Q: The target is PTS fructose transporter subunit IIA, from bacteria: MRIIDVLNRDFVIADLKSNEKQGVLEEMVSDIASKINGIDREMLLDVLLEREKLGSTGIGYGVAIPHGKMKGINHIIVTFGKSTKGVDFQSLDGKPSHIFFLIIAPEDSTASHLKVLARISRLLKESVFRDKLMSASLRDDIYKIIVDEDRKV

The starting design is an 82-residue minibinder: EKTVTVTLENGIYTIILTEKDGSKVKIDRFEMKASKPGDAGVDYEFIAAILRVRGVDVDVDVDIEDGEPSYSLKVNNSDDNQ

Co-folded model of the target and the binder:
């Protein structure tokens, strides 16, 4: 599968404004809810916050991958957000998070979300890719960087 | 081949990579709660993502027995072609 099969350009946030975990998740959830009719904003936020309570999804190297499963959707939702200033996301390496890939899967999905997360994490291992994302300021440039990196594999 | 061992003691996960020569490298150590009792509550997708970002290519295998998922991590020792 390709990232462009699950990530729409409209779902790229070029600069997140919040500087802490709940605020960033609220910002990303509100963006999703503004673009997808009928999505339960409160349930979506609750799913993400309940997962974070088990342990941060900030994996280090400036990267966080908030994720969860949710009732009431029939397709995987992927969004991207970048924080230029950084977010205290309680990451495993104790450093701020800047690059956010948020993934919500249908409650009954079995394997498709595994493939999405595998693809995203394989891209994110490359420091050059992370550096390109950090240097970009416009939505369309960020989206192109993601699409171009995805094509290399 | 390389193998990955994930151990849970006192709520703390330790991820160890065993190299082809038998040497062991600690990849990470962190606290994470299961969403429910047992293996089915463990977020193996997140553990796999940690490994992949650190350069260890793994797949998550899921086997469902009696309505409960059972997870394992399998190191991909090929040339990373999927």
């Amino acid at each position: 599968m390709r990232i462009i099969d699950v990530l729409n350009r409209d779902f790229v946030i070029a600069d997140l404004k919040s500087n802490e975990k709940q605020g960033v998740l609220e910002e990303m959830v509100s963006d999703i809810a503004s673009k997808i009719n009928g999505i339960d904003r409160e349930m979506l936020l609750d799913v993400l916050l309940e997962r974070e309570k088990l342990g941060s999804t900030g994996i280090g190297y400036g990267v966080a991958i908030p994720h969860g499963k949710m009732k009431g959707i029939n397709h995987i939702i992927v969004t991207f957000g970048k924080s230029t200033k950084g977010v205290d996301f309680q990451s495993l390496d104790g450093k701020p998070s800047h690059i956010f890939f948020l993934i919500i899967a249908p409650e009954d999905s079995t394997a498709s979300h595994l493939k999405v997360l595998a693809r995203i994490s394989r891209l994110l291992k490359e420091s050059v890719f992370r550096d390109k994302l950090m240097s970009a300021s416009l939505r369309d440039d960020i989206y192109k960087i993601i699409v171009d990196e995805d094509r290399k594999v | 081949e390389k193998t990955v061992t994930v151990t849970l003691e006192n709520g703390i996960y330790t991820i160890i990579l065993t190299e082809k020569d038998g040497s062991k490298v600690k990849i990470d150590r962190f606290e994470m709660k299961a969403s429910k009792p047992g293996d089915a509550g463990v977020d193996y997708e997140f553990i796999a993502a940690i490994l992949r970002v650190r350069g260890v290519d793994v797949d998550v295998d899921v086997d469902i027995e009696d309505g409960e998922p059972s997870y394992s991590l399998k190191v991909n020792n090929s040339d990373d072609n999927q």

How does it sit?

A: Its helix lays F46, I50 and V53 around target I59. Binder K33 pairs backbones with target L54, binder D43 forms a salt bridge with target R51, and binder D57 and D59 do so with target R122. All structures and binding outcomes here are computed estimates, not measurements. The best design so far serves as our reference.

Q: Besides that strand pairing at K33, the binder's helical A49 touches target L117, while its terminal Q82 is free. Good or bad for binding: K33M/A49Y/Q82E?

A: Very bad, by prediction. No reliable pose emerges. Tyrosine may crowd the helix face, but no single swap can be blamed.

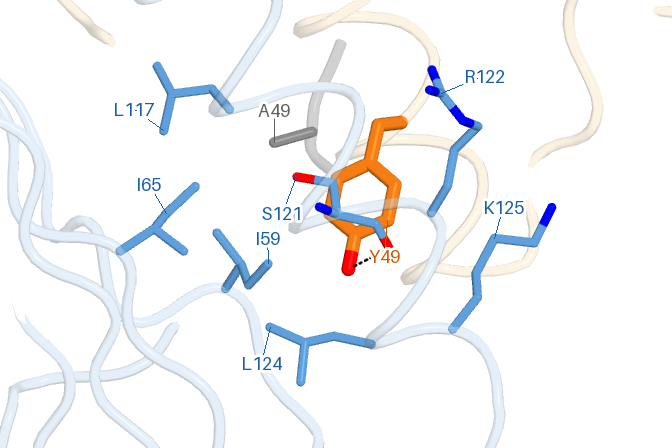
A49Y near target I59, L117 and S121, with the old side chain gray, the new one orange and target residues blue. Only one of the repeated predictions is pictured each time, with dashes for its possible hydrogen bonds; the text goes by what most predictions agree on, which may be fewer bonds.

Q: Binder D61, on a strand, makes no lasting target contact. Is it correct that D61L outperforms the reference?

A: Correct, it is predicted to, and it becomes the reference. Leucine makes no lasting contact either, so contacts don't explain the gain. It may suit a strand better than aspartate.

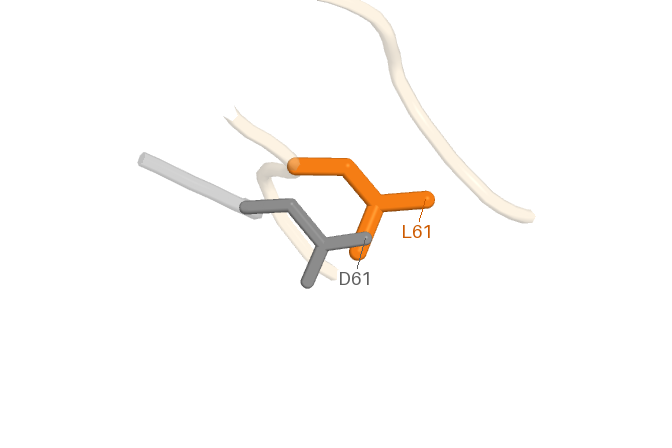
D61L, with no target residue close enough to draw.

Q: Binder D28, on another strand, grazes target L92. Does D28E weaken the interaction?

A: No, the modelled interaction tightens, and the swap stays. E28 rests against target L92, probably helped by its extra methylene.

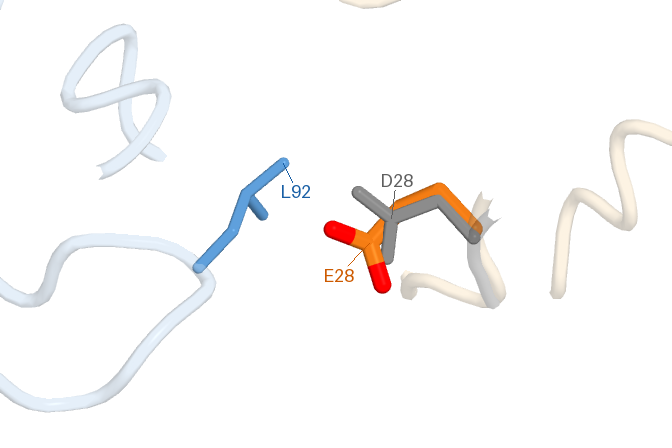
D28E beside target L92.

Q: The binder's helical D43 bridges to target R51 and hydrogen-bonds to target H67. Claim: D43A and the reference bind about equally. True or false?

A: True, as computed, so D43 stays. Alanine loses both bonds and the pose shifts: binder E31 replaces K33 in pairing with target L54, and binder D39 bridges to target K69. These new contacts may offset the losses.

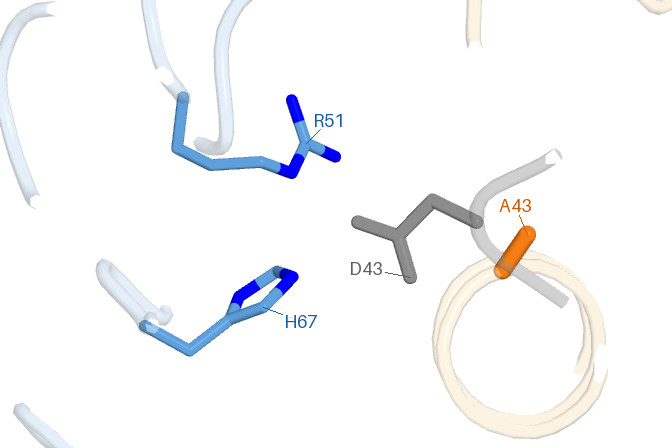
D43A beside target R51 and H67.

Q: Binder I27, on a strand, and G38 and V56, in loops, lack steady target contacts. Good or bad: I27T/G38E/V56A?

A: Good, with a large predicted gain, and all three carry forward. E38 and A56 only brush target K69 and K125, respectively. Elsewhere, binder D39 bridges to target K69 and binder V42 meets target H113 and L114, while binder D43 loses its polar bonds and E28 its packing. The interface seems to resettle, with no swap individually credited.

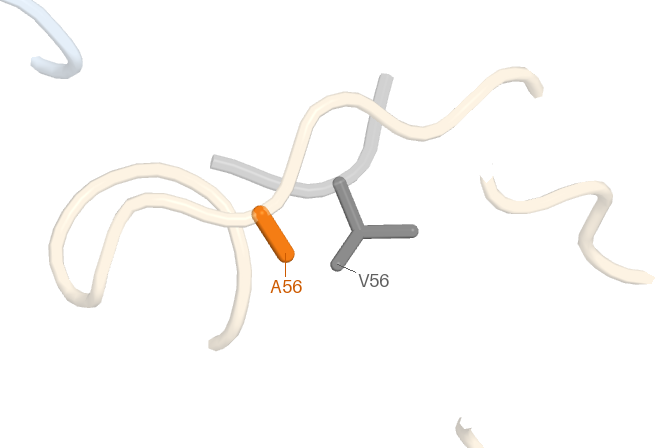
V56A, with no target residue within drawing range.

Q: Binder K33 still lies against target L54, backbones hydrogen-bonded. Is it correct that K33W outperforms the reference?

A: Incorrect; predicted performance is on par, so lysine stays. Tryptophan keeps both contacts, plausibly because backbone pairing depends little on the side chain.

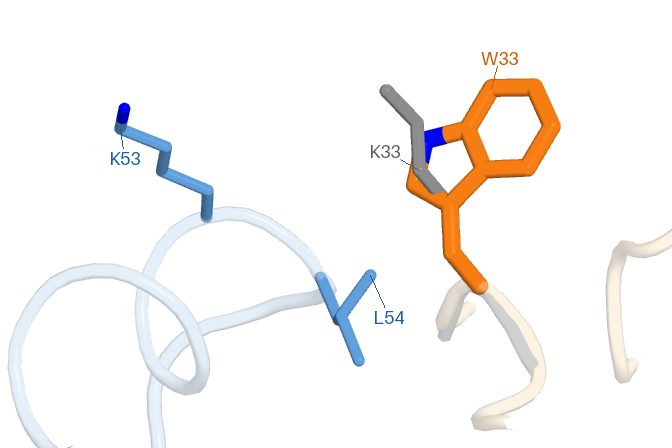
K33W beside target K53 and L54.

Q: Binder A49 now skims target I59, I65 and S121, binder V53 contacts target I59 and L124, and binder D59 bridges from its strand to target R122. Does A49Y/V53L/D59Y weaken the interaction?

A: Yes, sharply in the prediction, so it is dropped. Y49 presses into the target's hydrophobic patch and L53 meets target I59 and Y61, but Y59 forfeits the salt bridge, and binder F30 and I50 leave target L92. Added bulk, lost charge pairing or both could be responsible.

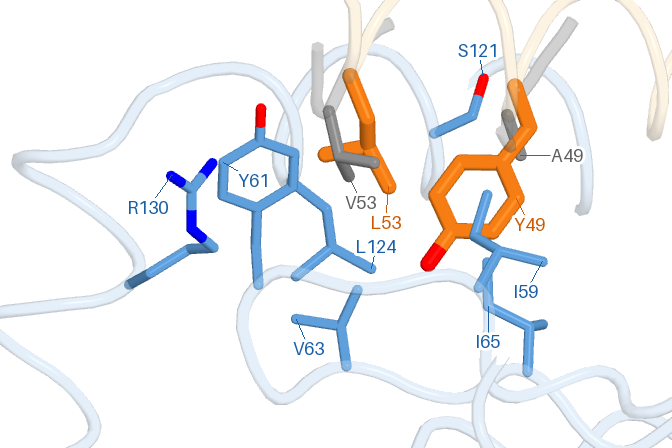
V53L and A49Y among target I59, Y61, V63, I65, S121 and L124.

Q: Binder G55, in a loop, grazes target K125. Claim: G55D binds about as well as the reference. True or false?

A: True in the model, and glycine stays. Aspartate also just grazes that lysine, suggesting that a nearby opposite charge is not enough.

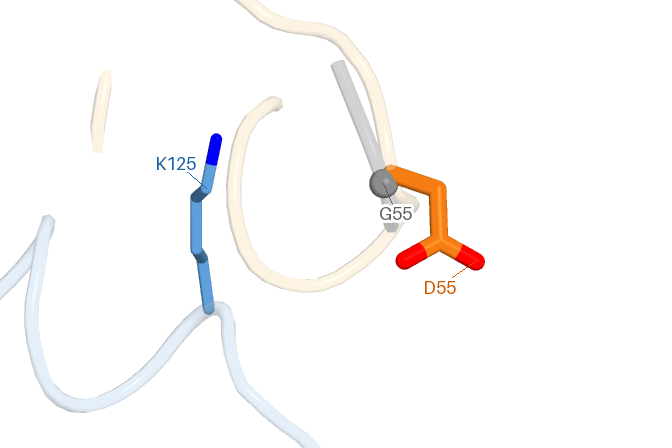
G55D beside target K125.

Q: Neighbouring binder A56 also brushes target K125. Good or bad: A56Y?

A: Neither, by prediction, so the reference stands. The contact remains faint, and the ring apparently finds nothing to settle against.

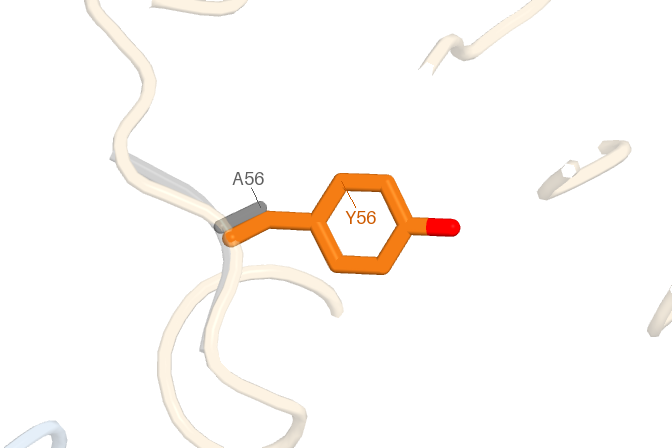
A56Y, with no target residue near enough to show.

Q: Binder S70 sits on a strand without a steady target partner. Is it correct that S70T outperforms the reference?

A: Incorrect; computed binding is on par, and serine stays. Threonine finds no partner either, which probably explains the indifference.

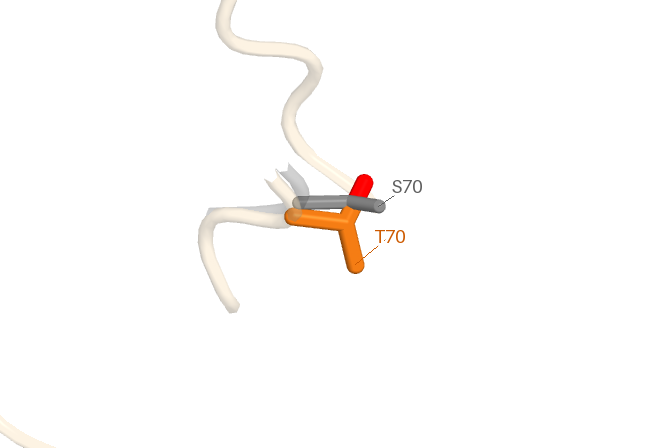
S70T, with no target residue in drawing range.

Q: On a binder strand, M32 skims target R51 and L54. On the helix, R52 hydrogen-bonds to target S121 and lies against target R122 and K125, while binder R54 bonds to target I59's backbone and rests on target Y61. Does M32V/R52E/R54I weaken the interaction?

A: Yes, predicted binding falls steeply, and the variant is dropped. There is no dependable pose to inspect. Glutamate might seem suited to those positive neighbours, but the arginines' reach and hydrogen bonds may matter more. The swaps' separate effects are unknown.

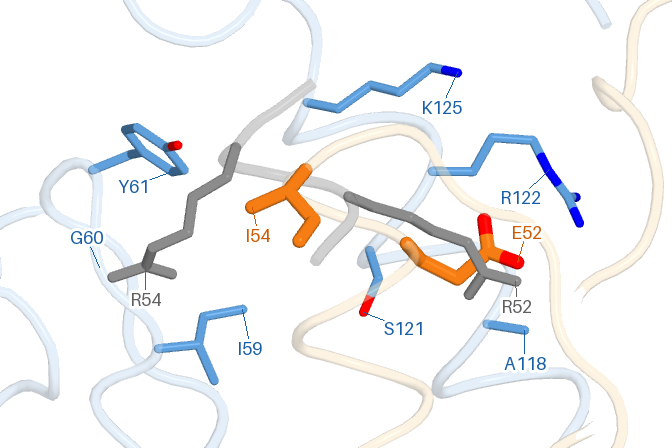
R52E and R54I near target I59, Y61, S121, R122 and K125.

Q: The binder's strand residue L17 and loop residue S23 lack target partners, while its helical V42 contacts target H113 and L114. Claim: L17Y/S23N/V42T and the reference bind about equally. True or false?

A: True, as modelled, and none is kept. Y17 and N23 stay unengaged, and the more polar T42 makes only light contacts. Binder V53 trades target L124 for V63 and R130, perhaps compensating.

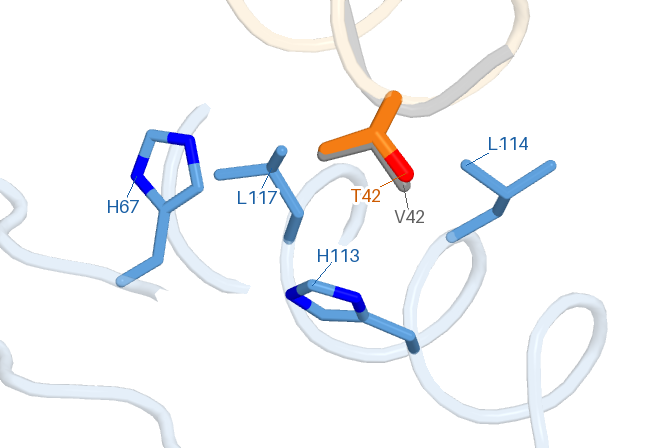
V42T near target H67, H113, L114 and L117.

Q: Binder T27 and L61 have no steady target contacts, and A56 brushes target K125. Good or bad: reverting them with T27I/A56V/L61D?

A: Bad, with a large predicted loss, so the reference holds. None of the restored residues engages the target, and binder R52 slips off target K125. Contacts explain little, though an indirect effect through the binder's fold would fit the earlier D61L gain.

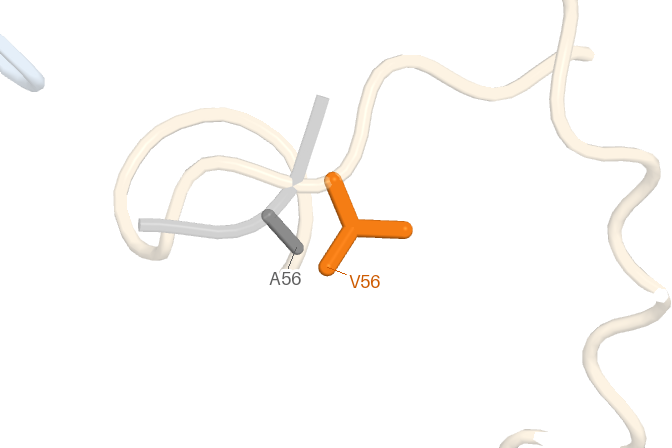
A56V, with no target residue close enough to appear.

Q: The binder's helical E45 lies against target L114, L117 and A118. Is it correct that E45P outperforms the reference?

A: Incorrect; it is predicted to underperform badly and is discarded. Proline still touches both leucines, but binder V42 loses target L114 and binder R52 loses target K125. Lacking a backbone amide hydrogen, proline likely distorts the helix.

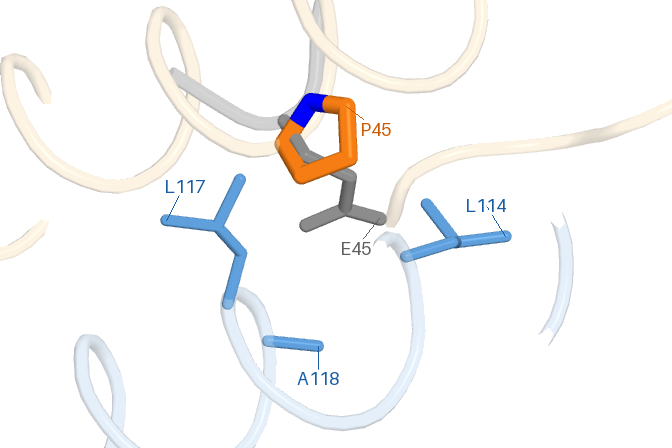
E45P beside target L114, L117 and A118.

Q: Binder V53 nestles against target I59 and L124. Does V53M weaken the interaction?

A: No, the modelled interaction is essentially unaffected, and valine stays. Methionine additionally reaches target Y61, V63, K125 and R130, while binder E45 loses target L114. That loss, or the cost of ordering a flexible side chain, may cancel the benefit.

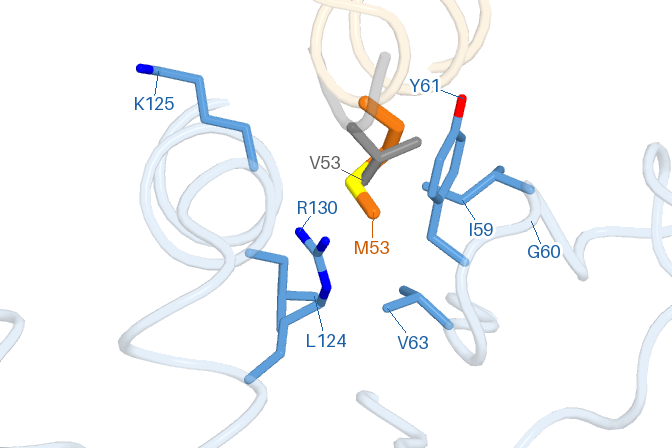
V53M among target I59, Y61, V63, L124, K125 and R130.

Q: Binder A56 still brushes target K125. Claim: A56V alone binds about as well as the reference. True or false?

A: True, by prediction, and alanine stays. Valine keeps the same faint contact. The triple reversion's loss therefore probably comes from T27I, L61D or the swaps acting together.

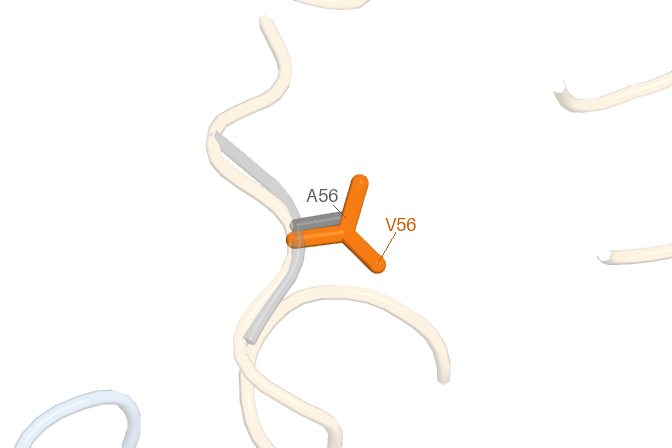
A56V, with no target residue near enough to draw.

Q: Which design is best overall?

A: The I27T/D28E/G38E/V56A/D61L variant, predicted to bind far better than the start, with a confidently modelled interface: EKTVTVTLENGIYTIILTEKDGSKVKTERFEMKASKPEDAGVDYEFIAAILRVRGADVDVLVDIEDGEPSYSLKVNNSDDNQ

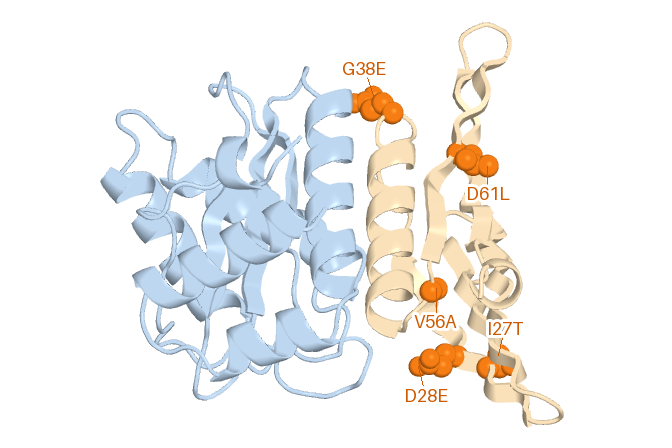
The final complex, target pale blue and binder pale orange, with side chains that differ from the start as orange spheres.

Q: What does this target want from a binder?

A: The predictions favor an intact helix with hydrophobic F46, I50 and V53 around target I59, and binder V42 and E45 against target L114. They favor arginines at binder positions 52 and 54, hydrogen-bonding to target S121 and the I59 backbone. Around that core, acidic binder D39 and D59 pair with target K69 and R122, binder F30 covers target L92, and binder position 33 supplies a backbone bond to target L54.

Supporting positions count too: the predictions prefer leucine at binder 61 and glutamate at 28 to aspartate. They disfavor proline at 45, and combinations that put tyrosine at 49 or remove both arginines. Extra bulk at 33, 53 or 56 brings no expected gain.